# Side-chain substitutions in a minibinder against a Methylobacterium HNH protein

The target was an HNH endonuclease signature motif containing protein from Methylobacterium: MHLRILAGAFACLLSTHAFAASDGTEPDPVLTPGAVRTTDRAEIVGTNTAAVRNVSGAEKLAVYRRYGMKGPHDAIPGTDHMAPFEVDHRLPLCAGGSNDIANLWIQASDGPWTFHDKDRLEDRVCAKLKRGLVTVEQAQAVFLGDWKAGYVAEFGDAPRHDGEAAH

The starting design was a three-helix minibinder of 71 residues: MTEEEKKELEEMLEILKELKESDLPQLPKNLYAKRIKYVLENKSAEEGIKELKKILKNAKKKIEEYKEENQ

Folding the sequences together gives this model.
């Protein structure tokens, strides 16, 4: 069988909408709609997130399973060396997010939008919340909506990783 | 193309269609699609067909495992 003939037939099927979603840059809206722990500003600002963080190894495994994965790496033949995915809170704890599985998703550690970029946005928004510069509703809307759009709105541009222009 | 090659192509396309129509979340579907695209673009005909069969067999197993784990 000639690979070009197979490539033509596969290309038609592979170009459908079913294969066009992002690679761990956005939570799945059905699996991870987000979940609020609290909307009380005094509680959110007054509580150390380390004291409320509670995601067991068993819960992380359940999140991977919900996303069709067996762990931080999926065992697709020829991909054993790929960068791992990590479990993340859609709505961060520092903005009143929940440990509920509806708030947990698997996030990319490389590519154009990574966990590092979301962490930067979380730090900025949660700092504004602590300083009274945004309401709880405004802070939560950033993450319950499209966080990448929130990043661009906050920083003026998409993230620029160290390797893209400095080197 | 031989009848054997045509049958093999049809079997592979059927698995890919099953993957597309499955209840698997979008992320694993995208990972399979990216790997299949890479093989089609970068491998020799003999090596590529061998690798595609492994990938599609793996995908079929994952579809069934997901059904069992999320039923």
């Amino acid at each position: 069988m000639h690979l070009r003939i197979l490539a033509g037939a596969f290309a038609c099927l592979l170009s459908t909408h079913a294969f066009a979603a992002s690679d761990g840059t956005e939570p799945d809206p059905v699996l991870t709609p987000g979940a609020v722990r609290t909307t009380d500003r005094a509680e959110i600002v007054g509580t150390n997130t380390a004291a409320v963080r509670n995601v067991s190894g068993a819960e992380k495994l359940a999140v991977y399973r919900r996303y069709g994965m067996k762990g931080p790496h999926d065992a697709i033949p020829g991909t054993d060396h790929m960068a791992p995915f990590e479990v993340d809170h859609r709505l961060p704890l520092c903005a009143g997010g929940s440990n509920d599985i509806a708030n947990l998703w698997i996030q990319a550690s490389d590519g154009p939008w990574t966990f590092h970029d979301k962490d930067r946005l979380e730090d900025r928004v949660c700092a504004k919340l602590k300083r009274g510069l945004v309401t709880v509703e405004q802070a939560q809307a950033v993450f319950l909506g499209d966080w990448k759009a929130g990043y661009v709105a906050e920083f003026g541009d998409a993230p620029r990783h160290d390797g893209e222009a400095a080197h | 193309m031989t009848e054997e090659e045509k049958k093999e192509l049809e079997e592979m396309l059927e698995i890919l269609k099953e993957l597309k129509e499955s209840d698997l979340p979008q992320l694993p579907k995208n990972l399979y699609a990216k790997r299949i695209k890479y093989v089609l673009e970068n491998k020799s005909a003999e090596e590529g067909i061998k690798e595609l069969k492994k990938i599609l067999k793996n995908a079929k197993k994952k579809i069934e495992e997901y059904k069992e784990e999320n039923q």

The site included the target's largely hydrophobic N-terminal helix (L6, F10, L14), the following loop (F19, D23), and a patch running from Y67 to T79, with F85 and I106 nearby. All structures and binding effects described here were computed from predicted complexes, and none was measured. Each design was made from, and compared with, the current lead.

## Q26K and N30G

Together, Q26K and N30G ranked far lower than the starting design. In binder helix 2, Q26 had hydrogen-bonded to the target backbone at A18, and N30 at A21 and S22. The variant could not be placed reliably, and neither substitution could be blamed alone.

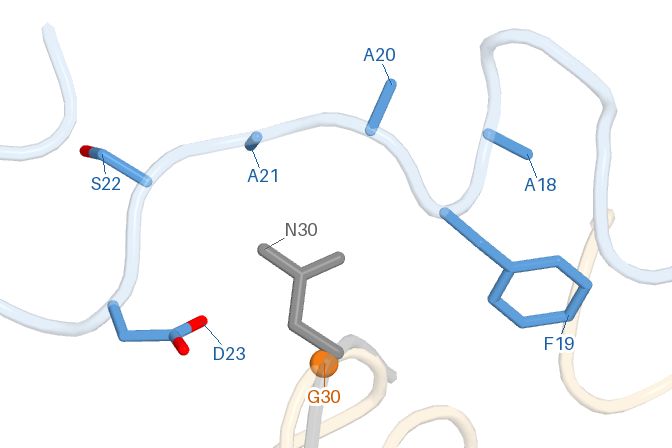
N30G laid onto the earlier pose near target A21 and S22, with the old side chain gray, the new residue orange and target residues blue. The close-ups each come from a single predicted structure, whose polar contacts are dashed; the discussion ignores those that don't recur across predictions.

## L13E and N30G

Pairing L13E with N30G ranked higher and gave a new lead. On binder helix 1, E13 lay against target A9 and F10, as leucine had. G30 gave up asparagine's hydrogen bonds, and the binder also lost its Q26 hydrogen bond and K34 salt bridge. Binder L9 and I55 gained contacts with target A9 and I76, respectively. This mixed exchange did not clearly explain the gain, which belonged to the pair.

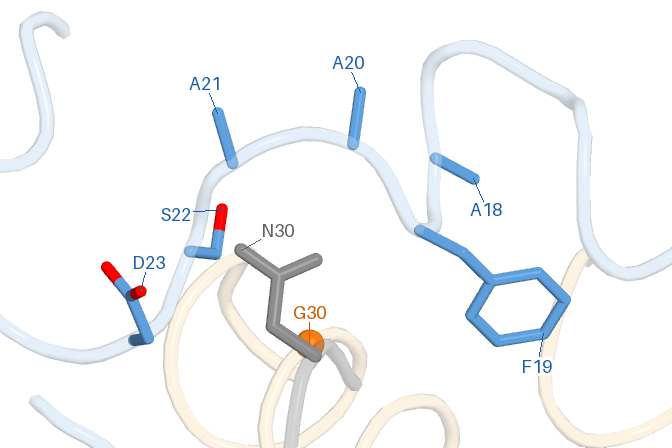
N30G beside the target loop from A18 to D23.

## M12A and E13L

The design with M12A and E13L ranked far lower. Binder M12 had covered target L6 and F10, and the variant had no dependable pose. Alanine may have left that hydrophobic surface uncovered, but the return to leucine at position 13 could also have mattered.

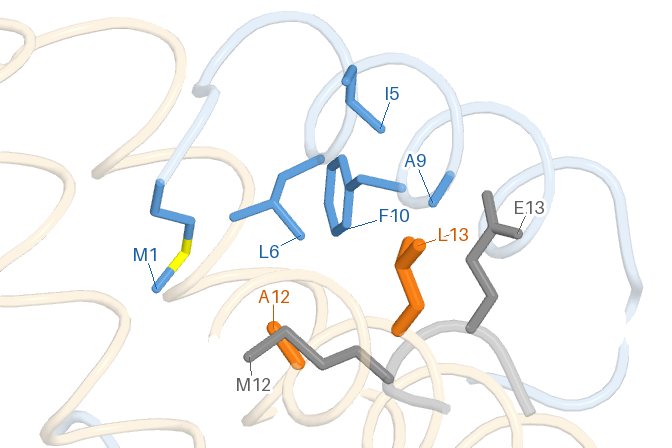
M12A and E13L with target L6, A9 and F10.

## R35Q

R35Q, in binder helix 2, ranked far lower. Arginine had stretched along target I76, G78 and T79. Glutamine kept the latter two and hydrogen-bonded to the backbone of target P77, but both it and binder I55 lost touch with I76. The shorter side chain probably covered this loop less well.

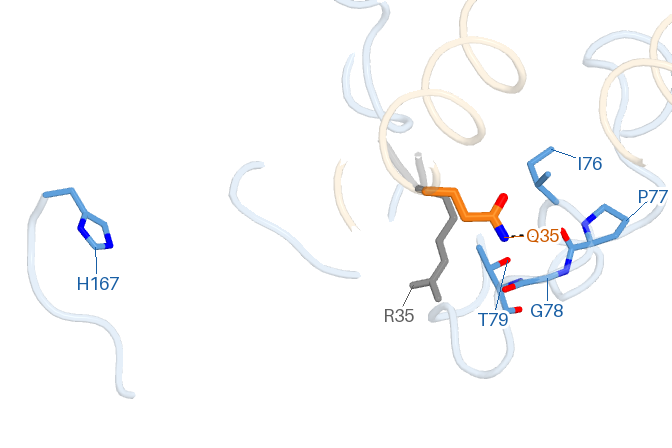
R35Q beside target I76, P77, G78 and T79.

## L31F

With L31F, the design ranked far lower. The helix 2 leucine had rested against target D74 and F85, whereas phenylalanine left the binder's placement uncertain. A rigid aromatic ring may have been too bulky for that space.

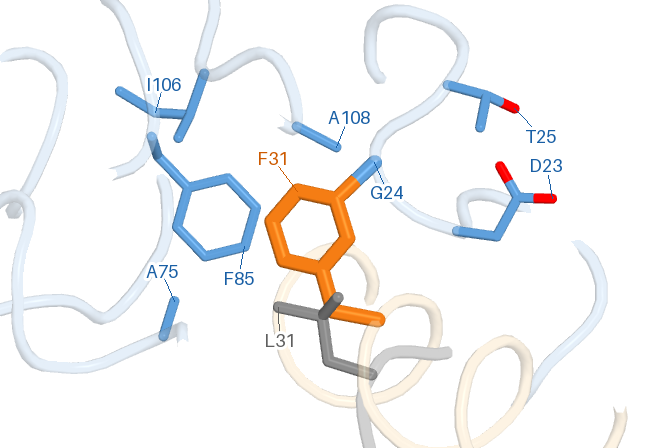
L31F near target D23, F85 and I106.

## Y66H

Y66H ranked lower. Near the end of binder helix 3, tyrosine had hydrogen-bonded to the backbone of target R66 and leaned on G68. Histidine held no consistent contact, likely because it could not reach as far as the tyrosine hydroxyl.

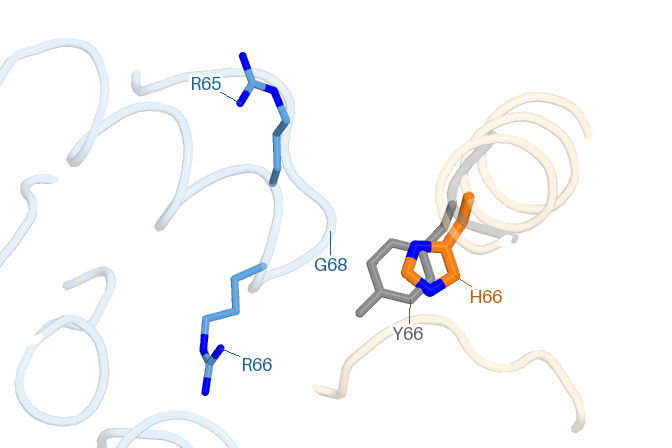
Y66H with target R65, R66 and G68.

## K34H

The helix 2 substitution K34H also ranked lower. In the current lead, lysine only grazed target H167, and histidine found no lasting partner. Elsewhere, binder L31 replaced I55 against target I76, and binder K62 gained a salt bridge to target D74. These changes offered no clear reason for the drop.

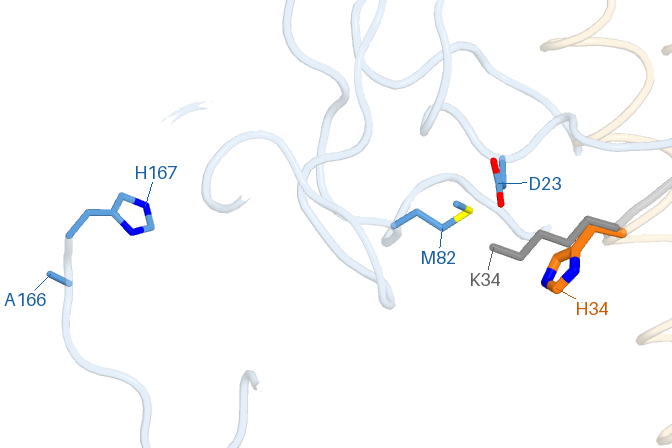
K34H near target D23, M82 and H167.

## L27K

L27K ranked far below the current lead. Early in binder helix 2, leucine had nestled among target D23, Y67, F85 and I106. No convincing complex emerged with lysine, plausibly because burying a charge in this mostly hydrophobic pocket was costly.

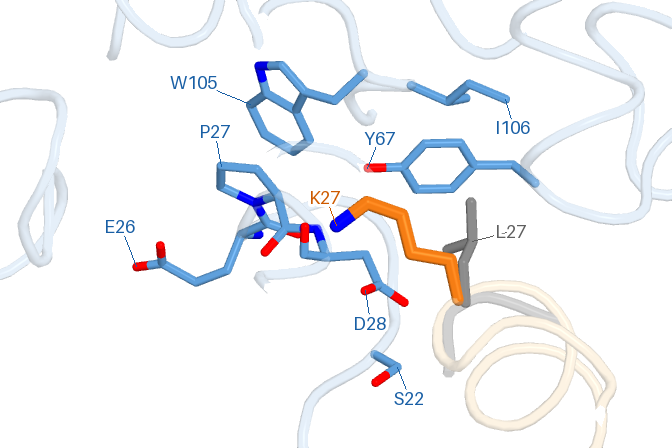
L27K laid onto the earlier pose, near target Y67, W105 and I106.

## L27I

At the same position, L27I ranked lower. Isoleucine kept the contacts with target Y67, F85 and I106 and exchanged D23 for G24. It is about as hydrophobic as leucine but branches closer to the backbone, so the pocket appeared sensitive to shape as well as chemistry.

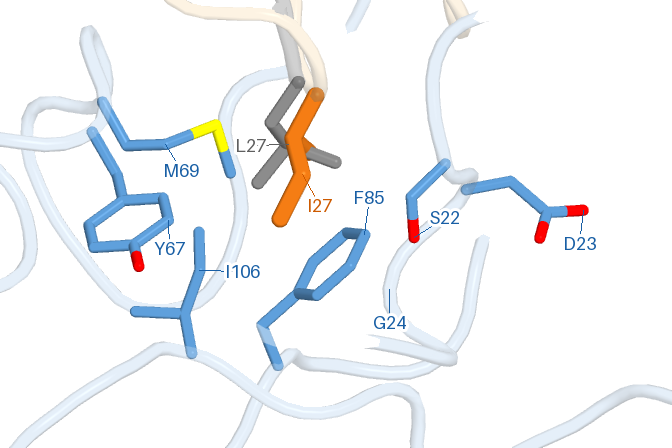
L27I among target G24, Y67, F85 and I106.

## A45D

A45D ranked higher and joined L13E and N30G in the current lead. The alanine, on binder helix 3, had only brushed target M1 and L3. Aspartate lay against target H2 and hydrogen-bonded both to it and to the backbone of L3. A carboxylate accepts hydrogen bonds that a methyl group cannot, which probably helped anchor the target's N-terminus.

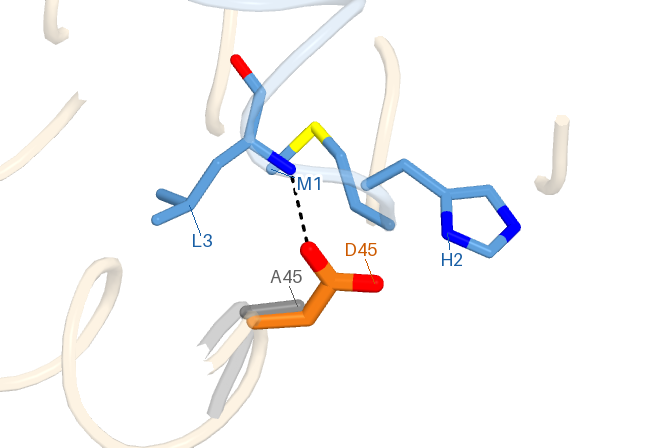
A45D beside target M1, H2 and L3.

## E13M

E13M ranked far lower. Binder E13 had touched target A9 and F10, and methionine gave no trustworthy pose. Those hydrophobic neighbors would seem to suit methionine, so the contacts did not explain the preference for glutamate.

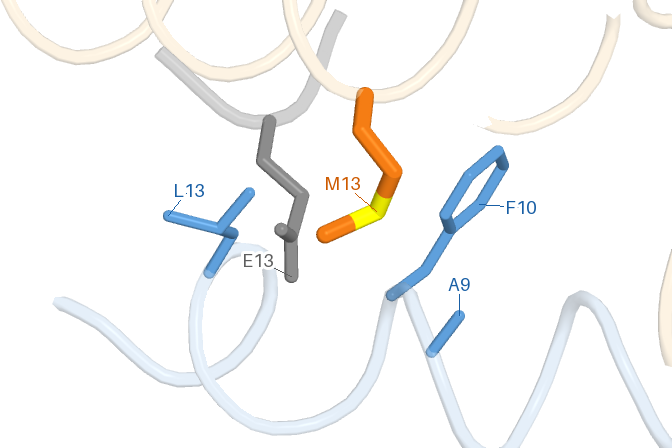
E13M with target A9, F10 and L13.

## G30V

Introducing G30V produced a lower-ranking design. Glycine had made only glancing contact, while valine pressed against target F19 and D23. However, binder L16 and L19 both lost their hold on F19. The added bulk may have shifted that ring away from helix 1, gaining local contact at the expense of existing packing.

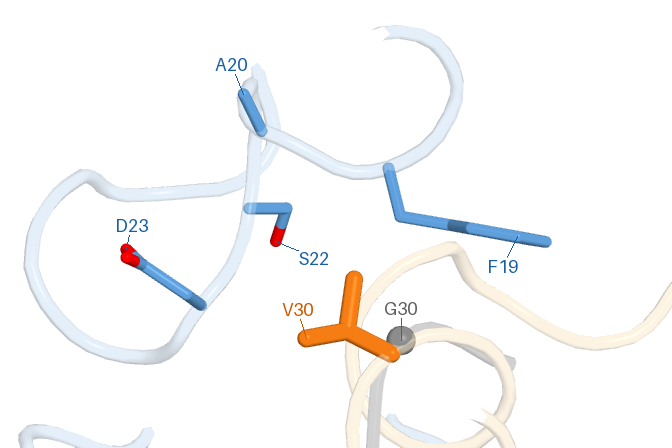
G30V near target F19, S22 and D23.

## Q26P and I49V

Q26P combined with I49V ranked far lower. Where glutamine had skimmed the target loop, binder P26 met A21 and S22 and formed a backbone hydrogen bond with the latter. On helix 3, V49 still touched target M1. Other contacts shifted, with losses at target A9, T16 and L31 and gains at A18, G68 and M69. The binder may have settled less favorably, but the two substitutions were not tested apart.

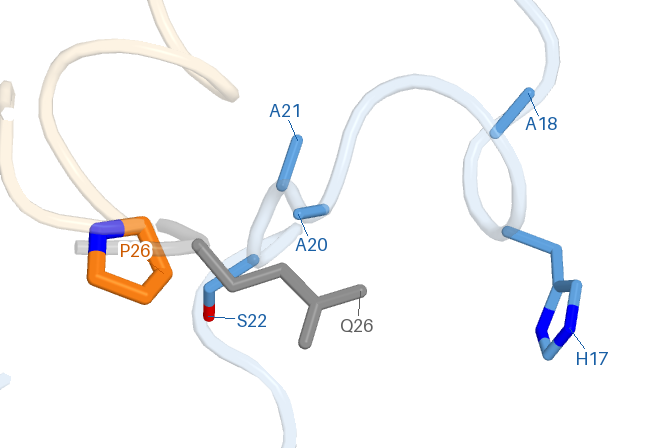
Q26P beside target A18, A21 and S22.

## P25L

The P25L design ranked far lower. Proline, in the loop joining binder helices 1 and 2, had contacted target L31 and Y67. With leucine the docking was uncertain, suggesting that proline's restricted backbone helped shape this turn.

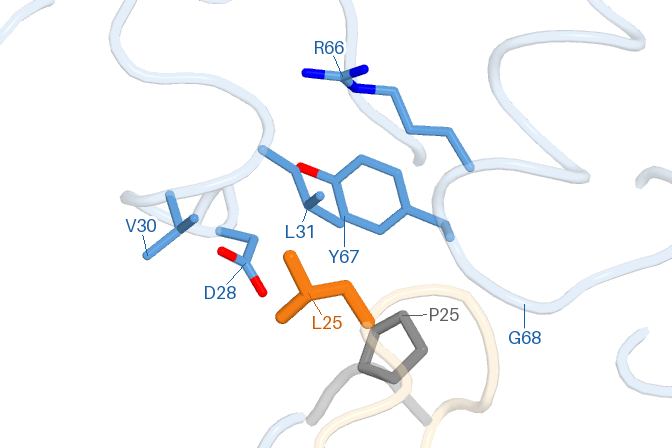
P25L laid onto the earlier pose, near target L31 and Y67.

## P28K

P28K ranked about level with the current lead and was not kept. The helix 2 proline had rested on target Y67, whereas lysine touched G68 and hydrogen-bonded to the backbone of D74. Meanwhile, binder K62 lost its hydrogen bond to target G68 and sat near the like-charged target K70. The gains and losses may have cancelled.

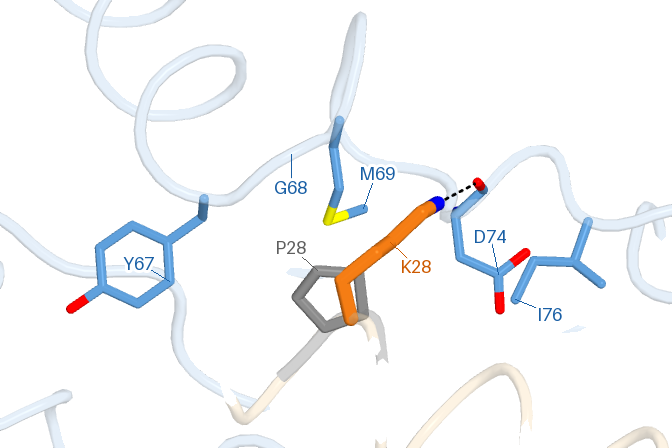
P28K with target Y67, G68 and D74.

## P28M

P28M ranked higher and was kept. Methionine traded proline's contact with target Y67 for G68, M69 and I76, although binder I36 lost target F10. Lysine had also reached G68, so the advantage probably came from a flexible, uncharged side chain fitting against the hydrophobic M69 and I76.

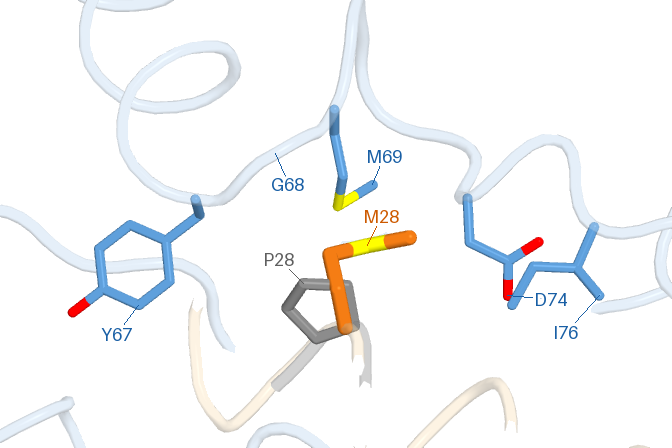
P28M with target G68, M69 and I76.

## The final design and what the target favored

The best design carried L13E, P28M, N30G and A45D. It ranked far higher than the start and had a confidently predicted interface.

Its sequence was: MTEEEKKELEEMEEILKELKESDLPQLMKGLYAKRIKYVLENKSDEEGIKELKKILKNAKKKIEEYKEENQ

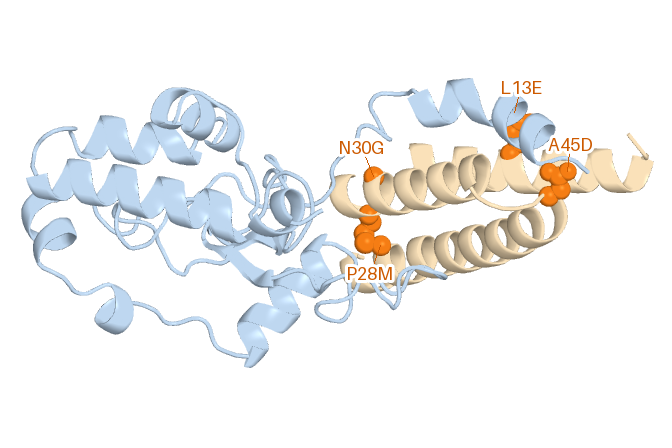
The final complex, with the target pale blue, the binder pale orange and the substitutions L13E, P28M, N30G and A45D as orange spheres.

In the final model, binder L9, M12, L16 and L40 formed a hydrophobic face against the target's N-terminal helix, although none was tested alone. Beside that face, the predictions favored a hydrogen-bond acceptor, D45, facing target H2 and L3. They also preferred glutamate to methionine at binder position 13, and glycine to valine at position 30, next to target F19.

Across the patch around target Y67 and I76, the predictions favored a rigid P25 in the binder's turn, leucines at 27 and 31, and a flexible hydrophobic methionine at 28. The long side chains of binder R35 and Y66 reached the target's loops, and lysine outranked histidine at 34. The models argued against a positive charge or early branching at 27, an aromatic ring at 31, and shorter side chains at 35 or 66. New contacts alone were not enough, since several designs gained them while losing packing elsewhere and ranked lower.